# A minibinder for a 4'-phosphopantetheinyl transferase domain

The target is a 4'-phosphopantetheinyl transferase domain-containing protein from Saprolegniaceae.

Target sequence: MGIYGVGVDLVKTARLRQSYCAYGDRFLKRYLHPKEIAHFMTLLADDSAQGVTNQTQFLASRWAVKEATLKAFKSWRILFPEVYVDKQCAAVPPHVAATSGLPPRKASPVVPVLTFDGTTHSLASALAIQHTHVTISHDGDYTVATVVLET

Starting binder: DEKVEELREAFERFLAKAAAAIPDPAAREEFEKIFRDRAEDYLEEYRASGSAGDNERNLLFFSNIVANFLVAQGVPASQLKKDLRRAVDEVLQ

Predicted starting complex, target first:
Amino acid sequence: MGIYGVGVDLVKTARLRQSYCAYGDRFLKRYLHPKEIAHFMTLLADDSAQGVTNQTQFLASRWAVKEATLKAFKSWRILFPEVYVDKQCAAVPPHVAATSGLPPRKASPVVPVLTFDGTTHSLASALAIQHTHVTISHDGDYTVATVVLET
Amino acid sequence: DEKVEELREAFERFLAKAAAAIPDPAAREEFEKIFRDRAEDYLEEYRASGSAGDNERNLLFFSNIVANFLVAQGVPASQLKKDLRRAVDEVLQ
């Protein structure tokens, strides 16, 4: 019936790159969901400098999401591998454009969706969290994520 | 066992080549220290598993962390990644 919590996190990709180099794929397994690892593996085929940058931005964006999610859960601990971002088609009801006179930004918009499994899903249920919201933005060497949890 | 030592030699040659491309001597020394450890991680996983899928995944992870370091140093990584893959494939065939 309202907002349970809000979290935001700003990540400098260079710091995540340093941690990734120092600790390897075991670091990734400690914070990434298996679906996120599978997605990251698909990015590794791009050997270009831009491809490497995109790979690092992916890792940084998912770290920012995990940290923002932790902050949104306030005083509760969560398990980062039980939190992941998926994609969902956003509803574009035709009557909204007709009534407002404003078109949607994209013909077939896809938005990020924050999903929990395991014990983190159980925690969210116990707190009566029924809706989650996530957005991610990049600018230069930084990534920011915002998470809102609603009851 | 013999393939583990051939892989070690391939990683050592690769790391020496990649390090030579790094202009800053302090960064070069840091590179060699970090990635000797990461190469040993690969060898430990290879010894424990040996499956083709695991080996491919682990090589991609190793190559990616090397590329991240090199890009931060202004060093192009694409050809070096291809060289490592070829050297590893030659050992594992």

All structures and binding effects described here come from computation, and none from measurement.

## The middle of binder helix 3

With the starting binder as the baseline, does F61→R compromise recognition of the target? Yes, predicted recognition is compromised. Neither version settles into a reliable position on the target, so there are no contacts to explain the drop.

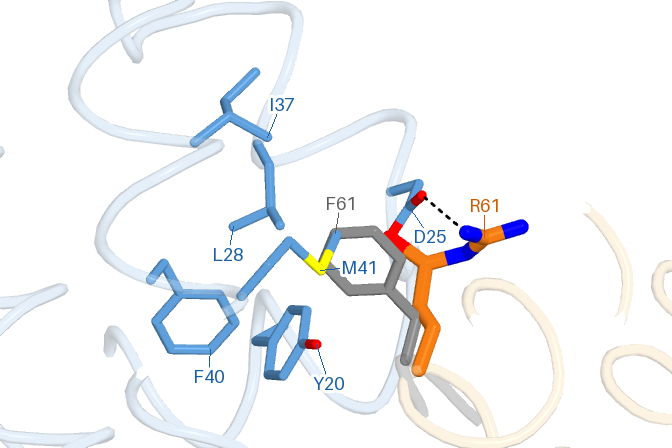
F61→R, with the old side chain in gray, the new one in orange, and target residues Y20, D25, L28, I37, F40 and M41 in blue. These views use one predicted model apiece and draw its polar contacts as dashes; the text follows the consensus of the predictions, so the two can differ.

How does R57→D, a turn earlier on the helix, affect recognition? Predicted recognition suffers. The change reverses a charge, but both complexes are too uncertain to tie the loss to any target residue.

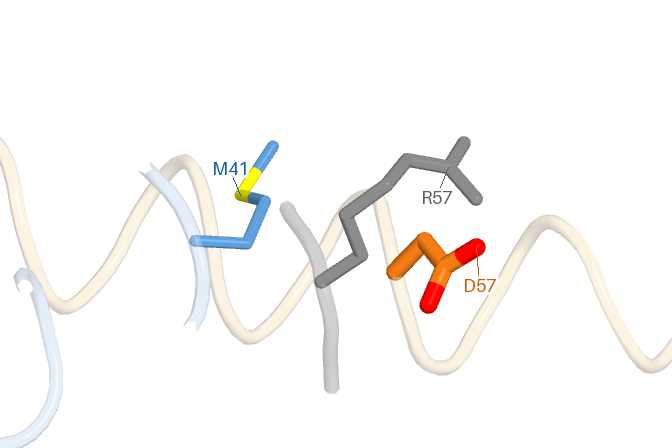
R57→D, shown with target M41.

Does R57→M retain, exceed or fall short of the baseline's binding? It is predicted to fall short, again without a dependable placement. Both replacements remove a positive charge, which suggests that the charge is useful here, and R57 stays.

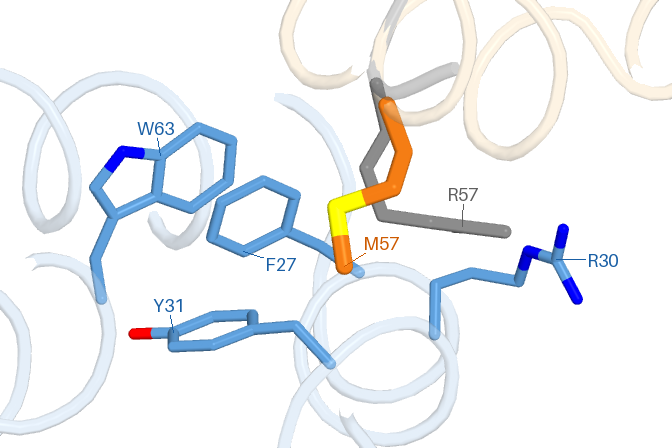
R57→M, with the old binder laid onto the new pose, near target F27, R30, Y31 and W63.

## Binder helices 4, 1 and 2

Does K82→Q, in helix 4, weaken binding? No, predicted binding looks unaffected. Q82 makes no lasting contact with the target, which may be why losing the charge matters little. The change is not carried forward.

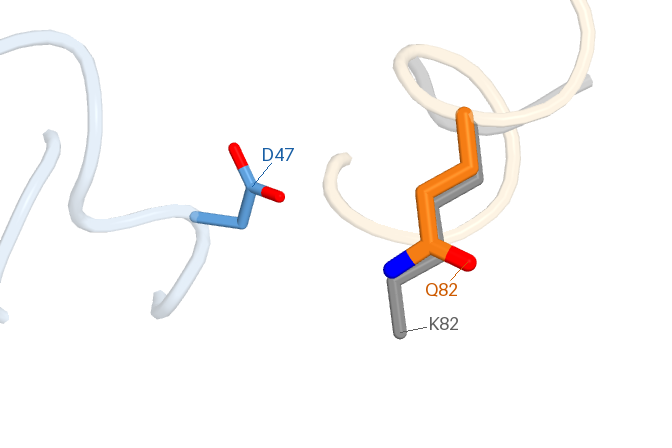
K82→Q, shown with target D47.

Is binding preserved with V4→I, in helix 1? Yes, it is essentially preserved in the prediction. The side chain grows by a single carbon, and the binder's placement is uncertain either way. The starting design remains the baseline.

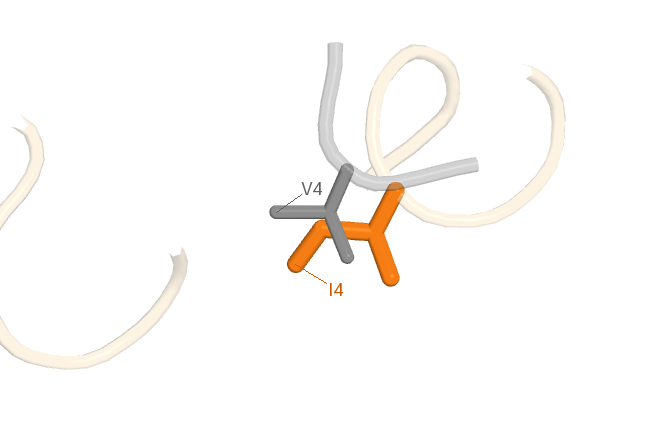
V4→I, with no target residue near enough to be drawn.

Does E45→R, in helix 2, compromise recognition? No, predicted recognition improves greatly. The binder now takes a well-defined position, with R45 forming a salt bridge to target D25.

In this arrangement a glutamate would probably repel D25, so reversing the charge plausibly turns repulsion into attraction. The positive target R26 also lies close to R45, but any penalty seems to be outweighed. This variant becomes the baseline.

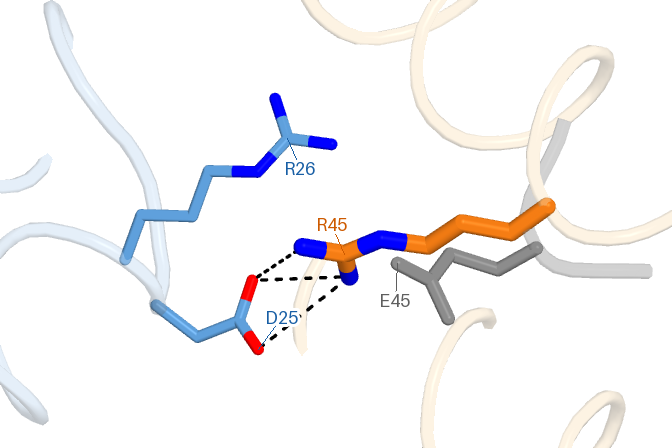
E45→R, shown with target D25 and R26.

## Along binder helix 3

What does V71→Y do to recognition? Predicted recognition suffers badly. V71 rests against target A49 and V52. Tyrosine keeps those neighbours, reaches target D47 and S48, and hydrogen-bonds to the D47 backbone, while binder L60 picks up target L44.

Elsewhere, however, binder F35, F61 and N68 part from target C21, Y20 and V52, respectively. The large ring may wedge the surfaces apart, gaining local contacts at the expense of the overall fit. V71 stays.

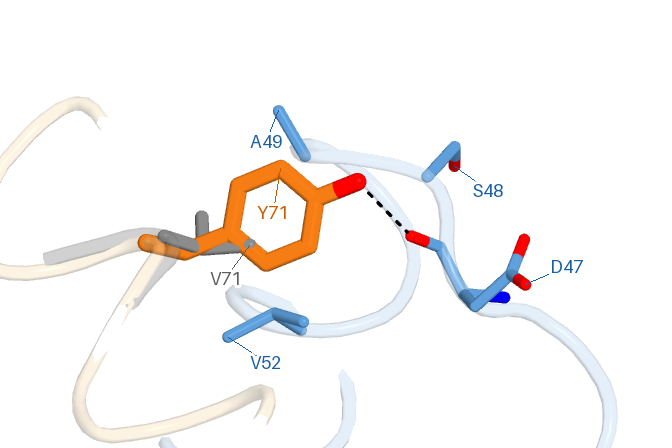
V71→Y, shown with target D47, S48, A49 and V52.

Does F61→L match the baseline's binding, exceed it or fall short? It is predicted to fall far short. F61 lies against target Y20, D25, L28, F40 and M41, whereas leucine reaches only D25 and M41. The binder also loses R45's salt bridge and F35's contact with target C21.

Hydrophobicity alone is apparently not enough. The broad ring seems necessary to fill this largely nonpolar patch and steady the rest of the interface.

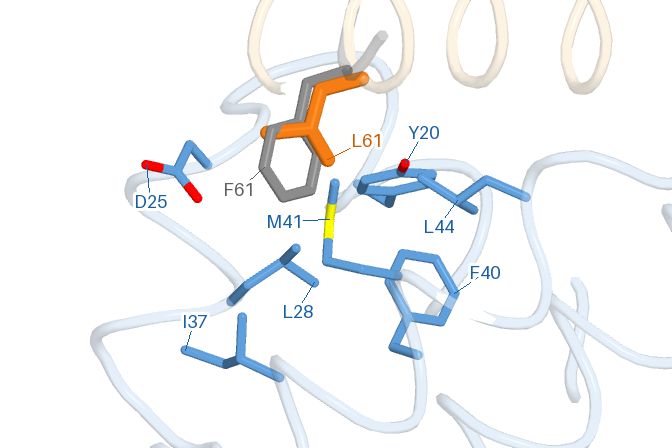
F61→L, among target Y20, D25, L28, F40 and M41.

Is binding preserved when F61→R is tried again, now alongside R45? No, predicted binding is sharply reduced, and the binder no longer has a reliable placement. Although target D25 is nearby, a flexible, charged side chain is probably a poor substitute for a ring beside target L28, F40 and M41. F61 stays.

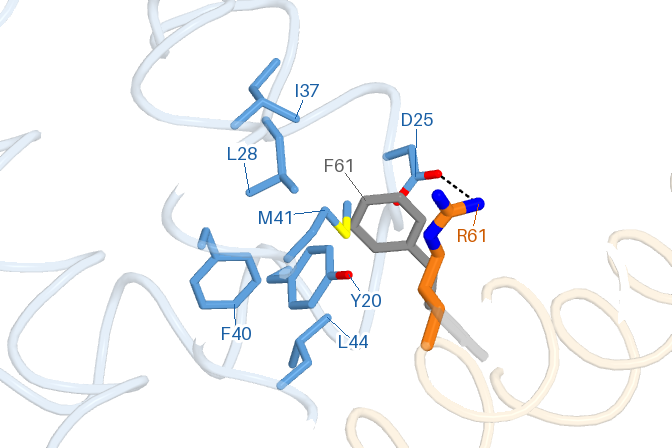
F61→R, among target Y20, D25, L28, F40 and M41.

Does Q73→E weaken binding? No, it strengthens predicted binding. Neither glutamine nor glutamate touches the target consistently, and binder F35 loses its contact with target C21, so the contacts do not explain the gain. The baseline now carries E45→R/Q73→E.

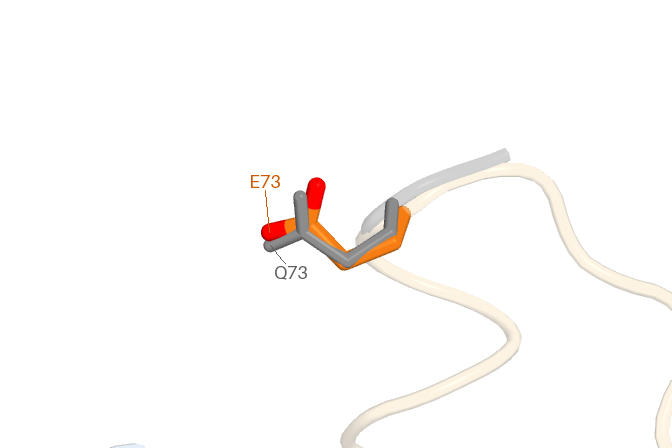
Q73→E, with no target residue near enough to be drawn.

## Beside target D25 and R26

Is binding preserved with R45→W? No, predicted binding is greatly reduced. In the baseline, R45 pairs with target D25 and leans against target R26 despite their like charges. With tryptophan, the binder's position becomes uncertain.

A neutral ring cannot replace the salt bridge. Since glutamate also fares much worse than arginine, positive charge is the likely requirement, and R45 stays.

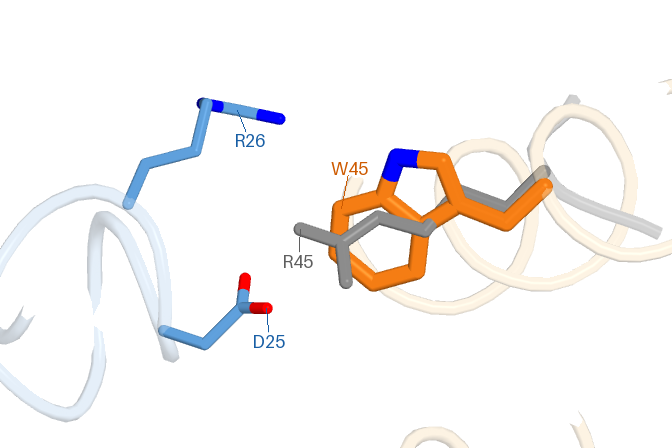
R45→W, shown with target D25 and R26.

## Around target Y20

Does N68→M, in helix 3, compromise recognition? No, predicted recognition improves. N68 touches target Y20 and V52 and hydrogen-bonds to target T56. Methionine gives up that bond but keeps Y20 and V52 and extends to target R17, F40, Q55 and L59.

The longer, flexible, nonpolar side chain appears to fill this space well enough to offset both the lost bond and binder I65's lost contact with target G24. The change joins the baseline.

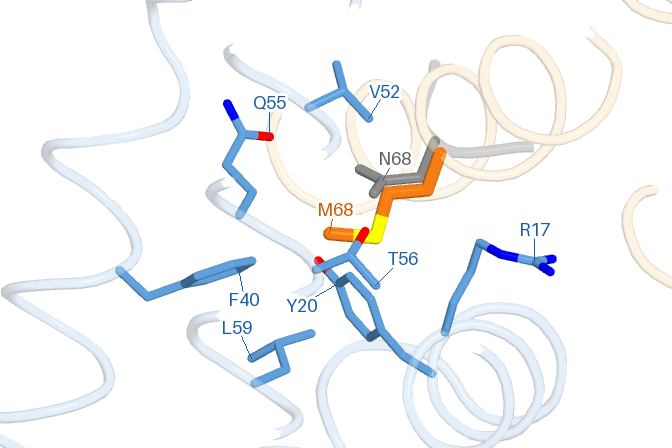
N68→M, among target R17, Y20, F40, V52, Q55, T56 and L59.

What is the effect on recognition of N64→I, one helical turn away? Predicted recognition suffers severely. N64 hydrogen-bonds to target Y20 and Q55 while sitting against target Y20 and L44. Isoleucine's side chain cannot make those bonds, and the variant has no dependable placement.

As in the previous round, a nonpolar residue replaces asparagine. Here, though, the amide probably helps align the binder, and a branched hydrocarbon may leave the target's polar groups without partners. N64 stays.

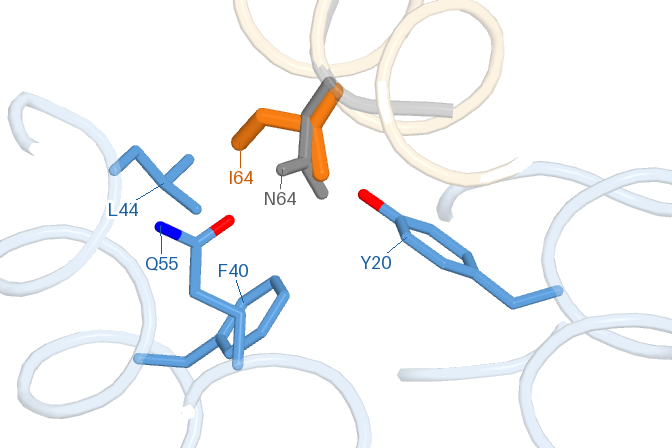
N64→I, with the variant laid onto the earlier design's pose, near target Y20, F40, L44 and Q55.

## Beside target C21

Does I34→V, in helix 2, retain, exceed or fall short of the baseline's binding? It is predicted to retain it. Valine touches target C21 just as isoleucine does, and binder R38 gains a contact with target G24. The extra carbon seems dispensable, but the baseline keeps I34.

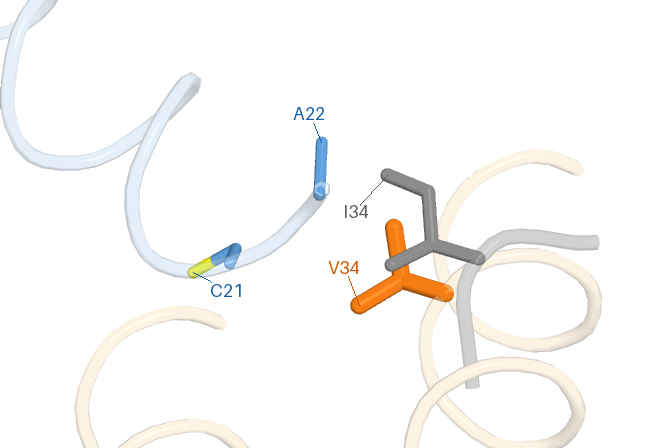
I34→V, shown with target C21 and A22.

Does I34→F weaken binding? Yes, predicted binding is much weaker. Phenylalanine keeps target C21 and adds A22, and binder R38 gains a hydrogen bond to the C21 backbone. However, binder N64 no longer nestles against target Y20. One possible reading is that the bulky ring shifts the binder and disturbs a more valuable contact. The change is dropped.

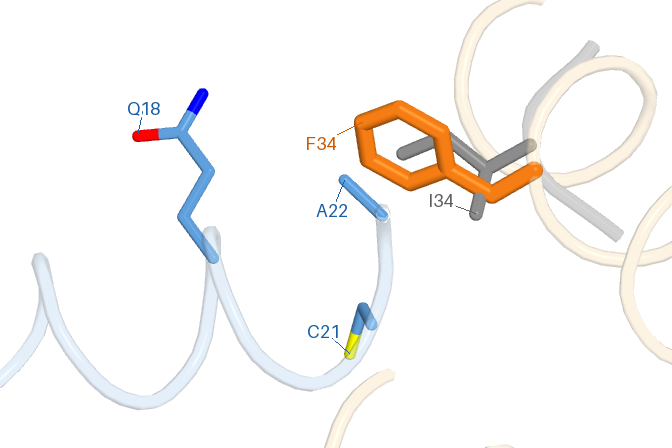
I34→F, shown with target Q18, C21 and A22.

## The whole interface

The best design in the series carries E45→R/N68→M/Q73→E. It has a well-defined modelled interface and is predicted to bind far better than the start.

Final binder: DEKVEELREAFERFLAKAAAAIPDPAAREEFEKIFRDRAEDYLERYRASGSAGDNERNLLFFSNIVAMFLVAEGVPASQLKKDLRRAVDEVLQ

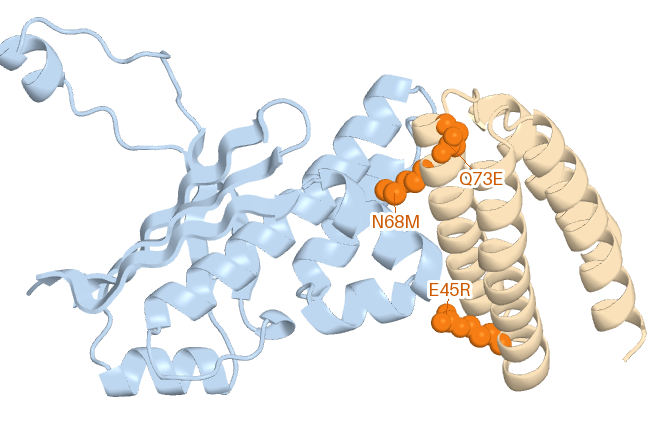
The final complex, with the target in pale blue, the binder in pale orange, and the side chains from E45→R/N68→M/Q73→E as orange spheres.

The predictions favor an interface carried by binder helix 3 and supported by helix 2. On helix 3, they prefer an aromatic F61 against target L28 and M41, a hydrogen-bonding N64 for target Y20 and Q55, and a long, nonpolar M68 reaching target F40 and L59. On helix 2, they prefer a positive R45 opposite target D25. They also favor E73, for reasons the contacts leave open, and R57, which rests on target M41 but is tested only in the starting design.

Compact hydrophobic side chains suit binder positions 34 (isoleucine or valine) and 71 (valine). The changes to avoid are swapping out the ring at 61, removing the amide at 64, losing the positive charge at 45 or 57, and placing a bulky aromatic at 34 or 71, even when it adds local contacts.